A binder to this response regulator receiver domain-containing protein from Acidobacteriota has to reconcile two kinds of chemistry. The site is largely helical, and its leucine, isoleucine and alanine side chains lie among glutamates, an aspartate, a lysine and an arginine. Covering the nonpolar surface can also strip water from the neighboring charges and exposed backbone, which then need other partners.

The target sequence is: MSEIAATAPSKPRVLVADDEQVIANTLAIILNQAGFEARAVYSGEKAIECLDSFQPNMLISDVIMTGMTGIEAAIATRAKMPNCKILLFSGQAATADLLEKARALGHEFEILAKPVHPTDLLAKLRS

The starting binder is an antibody Fv with the sequences: VH: EVQLVQSGAEVKKPGESLKISCKGSGYDFIRYYIGWVRQMPGKGLEWMGIISQYVPLIRYSPSFQGQVTISADKSITTAYLQWSSLKASDTAMYYCAREEVRDDLYYDYWGQGTLVTVSS VL: DIVMTQTPLSSPVTLGQPASISCRSSQSLLHPTGNNYLSWLQQRPGQPPRLLIYKASNRFSGVPDRFSGSGAGTDFTLKISRVEAEDVGVYYCMQLYQVPFTFGGGTKVEIK

This is the structural model for those sequences.
Amino acid sequence: MSEIAATAPSKPRVLVADDEQVIANTLAIILNQAGFEARAVYSGEKAIECLDSFQPNMLISDVIMTGMTGIEAAIATRAKMPNCKILLFSGQAATADLLEKARALGHEFEILAKPVHPTDLLAKLRS
Amino acid sequence: EVQLVQSGAEVKKPGESLKISCKGSGYDFIRYYIGWVRQMPGKGLEWMGIISQYVPLIRYSPSFQGQVTISADKSITTAYLQWSSLKASDTAMYYCAREEVRDDLYYDYWGQGTLVTVSS
Amino acid sequence: DIVMTQTPLSSPVTLGQPASISCRSSQSLLHPTGNNYLSWLQQRPGQPPRLLIYKASNRFSGVPDRFSGSGAGTDFTLKISRVEAEDVGVYYCMQLYQVPFTFGGGTKVEIK
């Protein structure tokens, strides 16, 4: 019997989407240091483009981005990868209408309030 | 000018397939959901489902899940409603309507309707 | 599913007189942000539905100011201050609070 049949789990893959590149890059660095395989993207469109090649276990995204919103990217990701864990960074007043619309269509997401603290982020991803 | 133009009236027999269309113009088609609404003769309005082209999302009313297929082709700005096997009870007027993907929840513009008549 | 109940079923009205249509939902349509997701539609004879009012009280572009919407939560009203001949038709309320979106049974407005 081959021992190759028992495979070690890979690092959880995390896709970080934020059109503020410094924020996306900083979060990806923190996650890579914390035992994840993290990749930063700077738009919702790019996040969706990466799904097939990166196969993320988790998507974390800012809600308000230029072009496709994080909510739109999250809906598309869930449709394609139903097991992908999704966490959205939400500013209070700026995102309320978008979250209301998603809820009306049957989509609710786990929210982390901005500003994003790395310890809170890591706790959410590990829970 | 915003327009939703639906395909023409259909007269079909039970068991036949049918695909009716709703072509949008005068606006950015992928920025709007397209909803489908049935009105049986002399009856009220029934929401059938909704599709988005920007986000690959289709939602059906439970009453219509498995009864019809909603689809779209963004390259020709057209949404579709389709039956694989029509029944006499499918005789109705069918409307499409649009709803802005990001803004307020309401159907602002409606197509002119497609009358589908299913009889022997 | 959210059930929408309209009254009356028929509203015969003398030209120039007011009409009032009630819509009740089986659960609140009020979101914590303060929006009530209720629309009013008009369907003239032989025509598709036309949006009149969205979010309970906002008149859609091109809708005459004789149409007004009010109410919140579970109880909503459409008023026509002075009914004109072109107002004949069936009026529907529609909730867009959550899928499946649902309509009231309709109220026929006609001239007596």

All structures and binding effects described here come from computation, not from measurement. Heavy- and light-chain residues carry the prefixes H: and L: and are numbered sequentially along each chain, while target residues have no prefix. Each mutant is compared with the parent, meaning the best design up to that point.

In the starting model, CDR-H2 lies against M68, E72, I75 and A76, and CDR-H3 reaches both E72 and K101. CDR-L1 gathers around E100, and CDR-L3 hydrogen-bonds to R103 and A104. Side chains from both antibody chains meet at the target's L105.

The H:P56S mutant, in CDR-H2, is scored against the parent, and its predicted binding is judged about equivalent. The proline rests against A76, whereas the serine only grazes it. Giving up this small nonpolar contact and the rigidity of the ring appears to have little net effect in this setting, and the parent stays as it is.

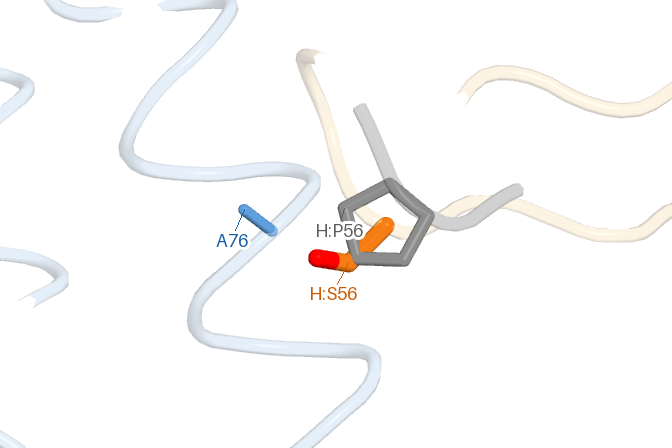
H:P56S beside A76, with the old side chain in gray, the new one in orange and the target in blue. Here and below, any dashes link polar atoms that lie close in one sampled model; the text counts only contacts that most of the models share.

The H:Y33I replacement, in CDR-H1, is predicted to leave the antibody far less able to bind the target. The tyrosine lies against K101 and L105, where a broad ring can cover both the methylene groups of a lysine and the branched end of a leucine. The mutant cannot be placed reliably on the target, so its contacts are unknown. Isoleucine is hydrophobic too, which suggests that the reach or flat shape of the ring is what it lacks. The tyrosine is retained.

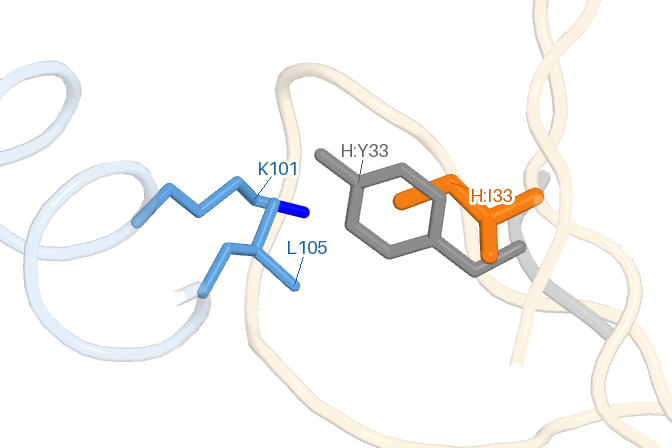
H:Y33I with target residues K101 and L105.

Following H:R102F, in CDR-H3, the complex is computed to be far less stable. The parent's arginine forms a salt bridge with E72, hydrogen-bonds to the backbone of G67 and leans on E72 and L98. Phenylalanine offers a nonpolar surface but has neither a charge nor a hydrogen-bond donor in its side chain. No dependable binding geometry emerges for the mutant, plausibly because E72 and G67 lose their partner, and the replacement is dropped.

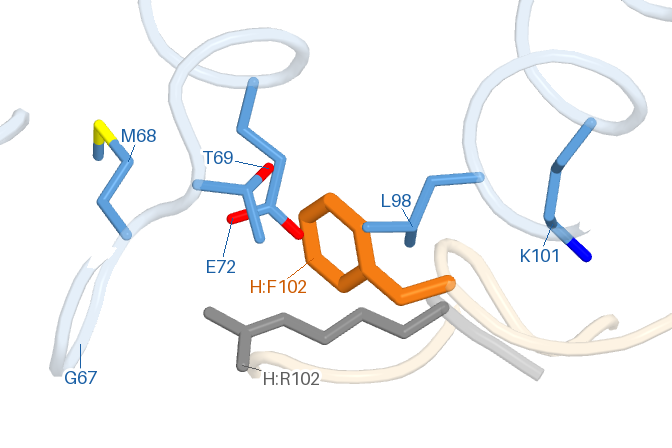
H:R102F laid onto the parent's pose, among G67, M68, T69, E72, L98 and K101.

L:V99W, in CDR-L3, seems to diminish predicted affinity sharply. The valine makes a backbone-to-backbone hydrogen bond with A104 while its side chain touches L105. Such a bond holds the two main chains close together and probably leaves little room for an indole, although the mutant's placement is too uncertain to show a clash. The parent keeps its valine.

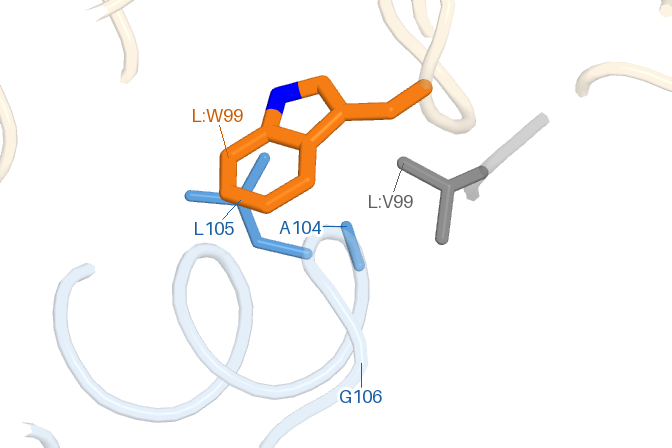
L:V99W next to A104, L105 and G106.

When the CDR-H2 mutant H:V55W is set against the parent, its computed binding is judged far worse. Valine fits against E72, I75 and A76, which lie on adjacent turns of a helix and form a surface suited to a short, branched side chain. With tryptophan, the model settles on no trustworthy arrangement of the complex. Excess bulk is the likely cause, and the replacement is not carried forward.

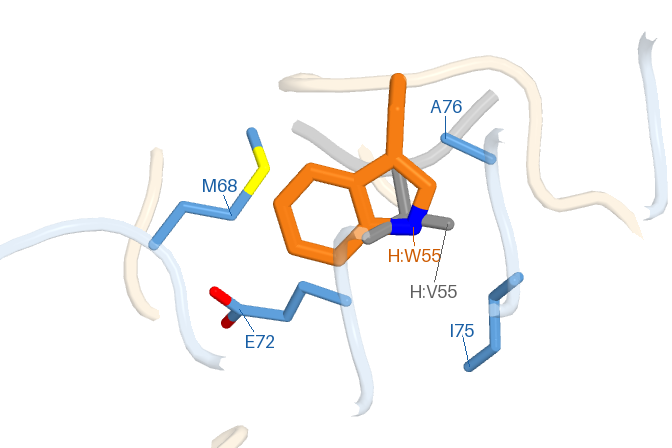
H:V55W with M68, E72, I75 and A76 of the target.

H:R102Y is expected to leave the binder much less able to engage the target. Unlike phenylalanine, tyrosine could in principle donate a hydrogen bond to the G67 backbone, but it cannot reproduce the salt bridge with E72, and again the bound geometry is unresolved. Together, the two aromatic replacements suggest that this position depends on the charge of arginine, its flexible reach, or both. Arginine remains in the parent.

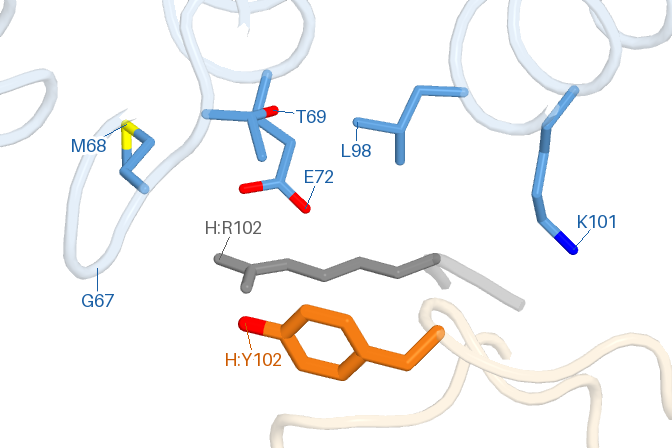
H:R102Y superimposed on the parent's pose, with G67, M68, T69, E72, L98 and K101.

Following L:H31G, in CDR-L1, the modelled complex is more stable. The histidine hydrogen-bonds to E100 and presses against E100 and R103, while the glycine hardly reaches E100. Its neighbors, however, gain contacts: L:P32 now rests on E100 and L:T33 on A96. Removing the side chain may let the loop settle more closely along the helix, repaying the lost hydrogen bond. This mutant becomes the parent.

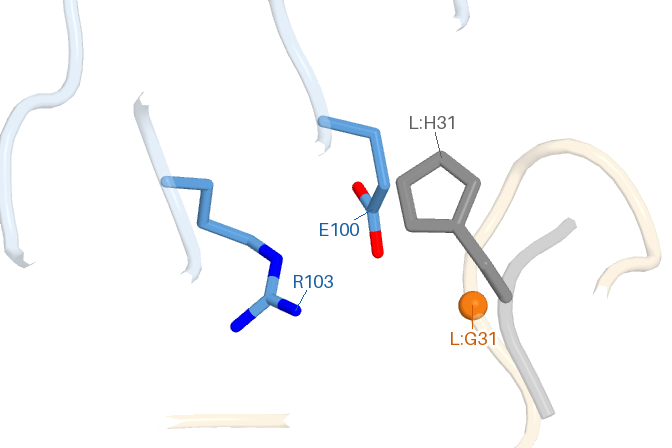
L:H31G beside E100 and R103.

H:E99L, in CDR-H3, appears to enhance predicted affinity. The glutamate lies against K101 and forms a salt bridge with it, whereas the leucine merely brushes the target's L105. The surrounding loop also changes its contacts. The backbone hydrogen bond to K101 from H:E100 gives way to bonds from the backbones of H:V101 and H:R102, H:V101 shifts its packing from E72 to L105, and H:R102 loses contact with T69.

The benefit probably comes from this rearrangement more than from the leucine's own contact. A salt bridge must also repay the cost of desolvating its charges, so the original pair may have been worth little. The replacement joins L:H31G in the parent.

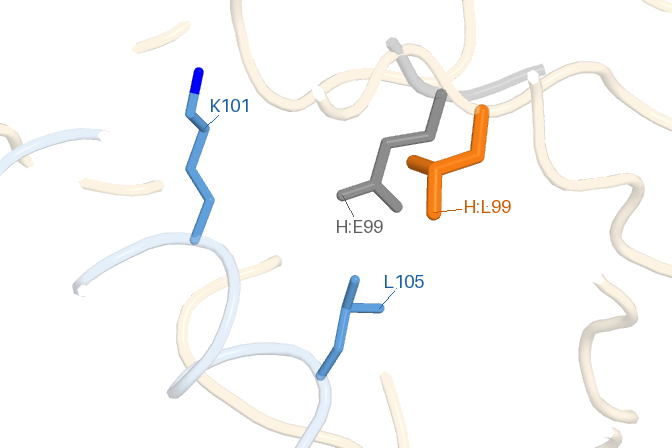
H:E99L with the target's K101 and L105.

H:P56S is now scored against this updated parent, and its predicted binding is judged better. Here the proline has no persistent contact with the target, and the serine makes only a glancing one with A79, which hardly explains the result. One possibility is that a proline no longer resting on A76 is merely a constraint on the loop. The same replacement was neutral in the starting design, so its value seems to depend on L:H31G, H:E99L or both. The serine is carried forward with them.

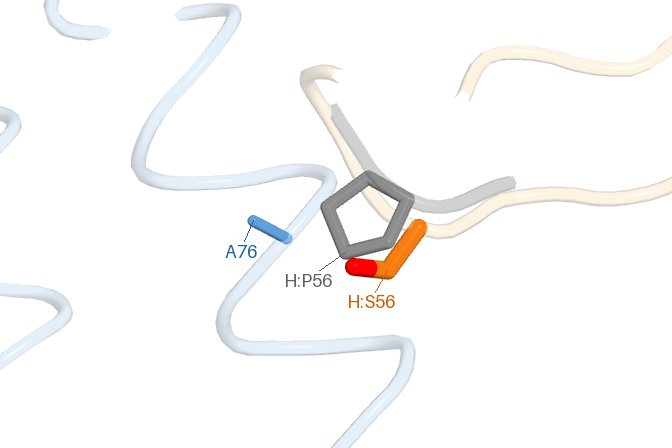
H:P56S shown with target residue A76.

The CDR-L1 replacement L:Y37R is predicted to leave the antibody about as able to bind as before. Tyrosine hydrogen-bonds to E100, and arginine instead forms salt bridges with D97 and E100. The positive charge suits this acidic patch, but the cost of desolvating and ordering a long side chain may cancel the attraction. The parent keeps tyrosine.

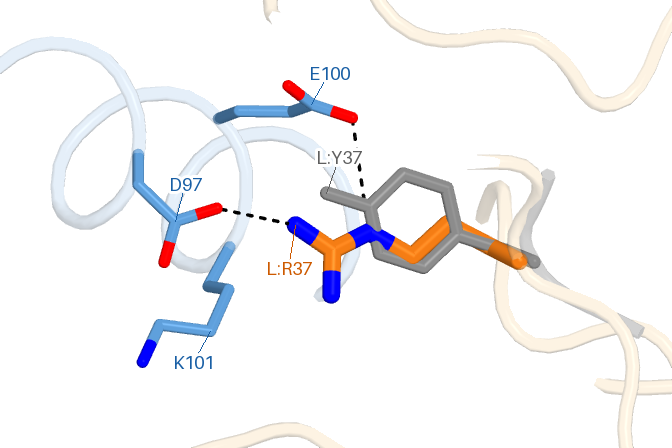
L:Y37R near D97, E100 and K101.

Following H:Y54W, in CDR-H2, the complex is computed to be about equally stable. Both rings lie against M68 and E72. The tyrosine's hydrogen bond to the M68 backbone is exchanged for one from tryptophan to E72, and H:R102 gains packing against E72. The trade appears even, so tyrosine stays. This position seems to have room for an indole, in contrast to its neighbor H:V55.

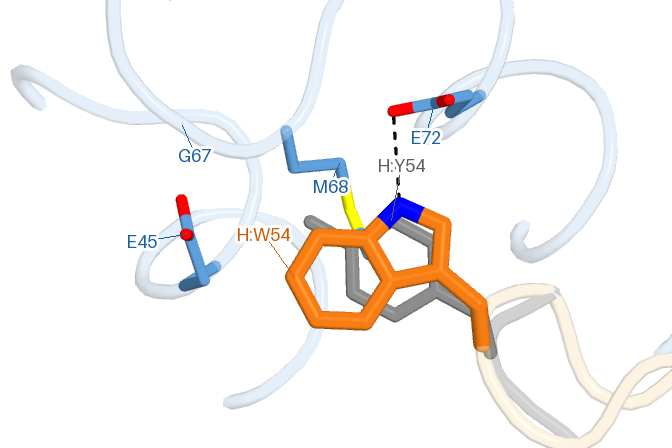
H:Y54W among E45, G67, M68 and E72.

H:Y54M seems to leave predicted affinity essentially intact. Methionine preserves the packing against M68 and E72 but lacks the hydrogen bond to the M68 backbone, and H:R102 loses its bond to G67 as well. Since tyrosine, tryptophan and methionine perform similarly, covering this surface probably matters more than any particular hydrogen bond. The result also hints that the G67 bond alone does not account for the importance of H:R102. The parent is unchanged.

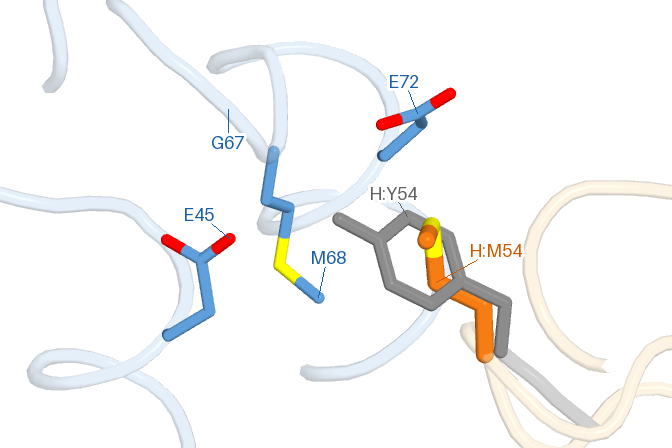
H:Y54M with target residues E45, G67, M68 and E72.

Compared with the parent, the CDR-L3 mutant L:Q98R is judged roughly equivalent in modelled binding. Glutamine and arginine both only skim R103 and A104. The added charge presumably stays in solvent, where it neither finds a partner nor is much repelled by R103. Glutamine is retained.

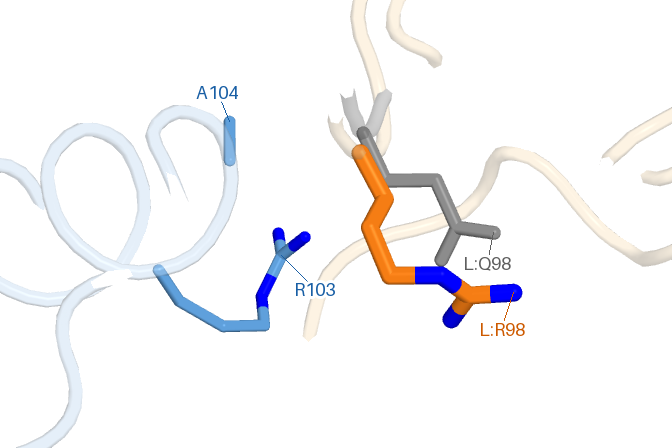
L:Q98R beside R103 and A104.

L:P32N, in CDR-L1, is expected to leave the binder about as capable of holding the target. Proline rests against E100, whereas asparagine hydrogen-bonds to it through the binder's backbone. One modest interaction apparently substitutes for another, and the replacement is not adopted.

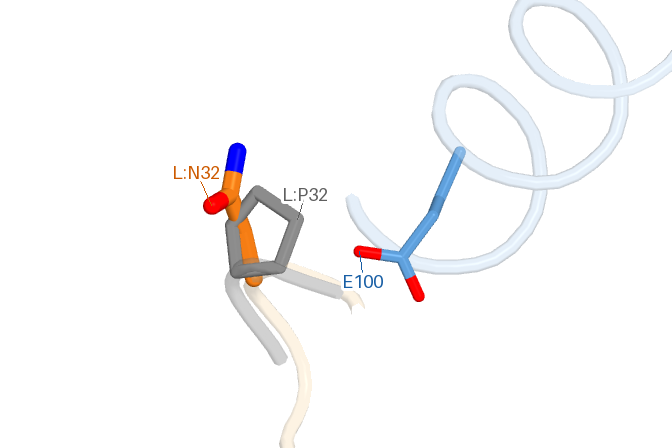
L:P32N with target residue E100.

Following L:L96V, in CDR-L3, the predicted stability of the complex is about the same. Leucine makes only marginal contact with A104, as does the shorter valine, so there is probably little at the interface to gain or lose. The parent keeps leucine.

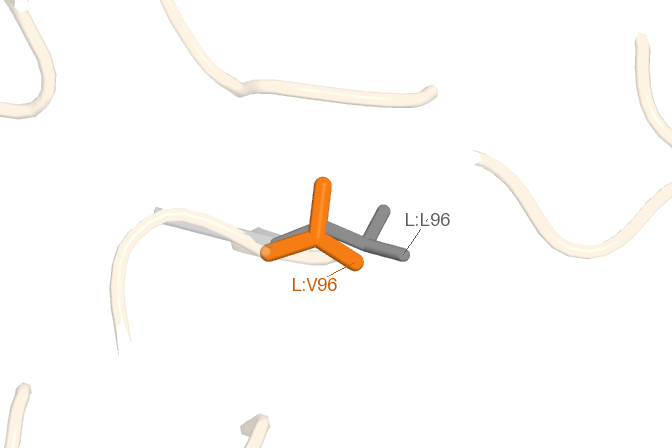
L:L96V, with no target residue close enough to be drawn.

The best design overall carries L:H31G, H:E99L and H:P56S. It is predicted to bind far better than the starting antibody, and its interface is modelled with confidence.

Its sequences are: VH: EVQLVQSGAEVKKPGESLKISCKGSGYDFIRYYIGWVRQMPGKGLEWMGIISQYVSLIRYSPSFQGQVTISADKSITTAYLQWSSLKASDTAMYYCARLEVRDDLYYDYWGQGTLVTVSS VL: DIVMTQTPLSSPVTLGQPASISCRSSQSLLGPTGNNYLSWLQQRPGQPPRLLIYKASNRFSGVPDRFSGSGAGTDFTLKISRVEAEDVGVYYCMQLYQVPFTFGGGTKVEIK

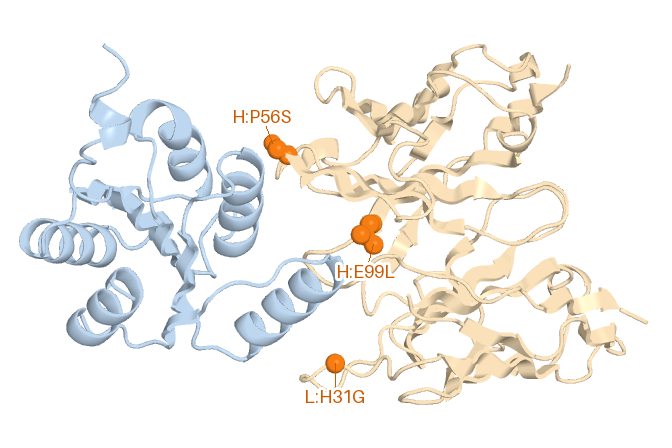
The whole final complex, with the target in pale blue, the binder in pale orange and the side chains that differ from the start as orange spheres.

For this target, the predictions favor a binder that encloses L105 in nonpolar side chains while pairing with the polar groups around it. H:Y33, H:V101, L:V99 and L:F101 supply the enclosure, H:R59 hydrogen-bonds to the L105 backbone, and the backbones of CDR-H3 and CDR-L3 bond to K101, R103 and A104. On the neighboring helix, the favored arrangement is a compact hydrophobic residue, H:V55, against E72, I75 and A76, with a long cation, H:R102, paired to E72. The acidic D97 and E100 are served adequately by the neutral donors L:T33, L:N35 and L:Y37.

The predictions also favor L:G31, H:L99 and, in their company, H:S56. These residues scarcely touch the target and may act through the shapes of their loops. H:Y54 can give way to other large side chains that cover M68 and E72, and the peripheral L:L96 and L:Q98 are indifferent to the replacements tried. The changes to avoid, on this computed evidence, are tryptophan in place of H:V55 or L:V99, a shorter aliphatic side chain such as isoleucine in place of the H:Y33 ring, and an uncharged aromatic in place of H:R102.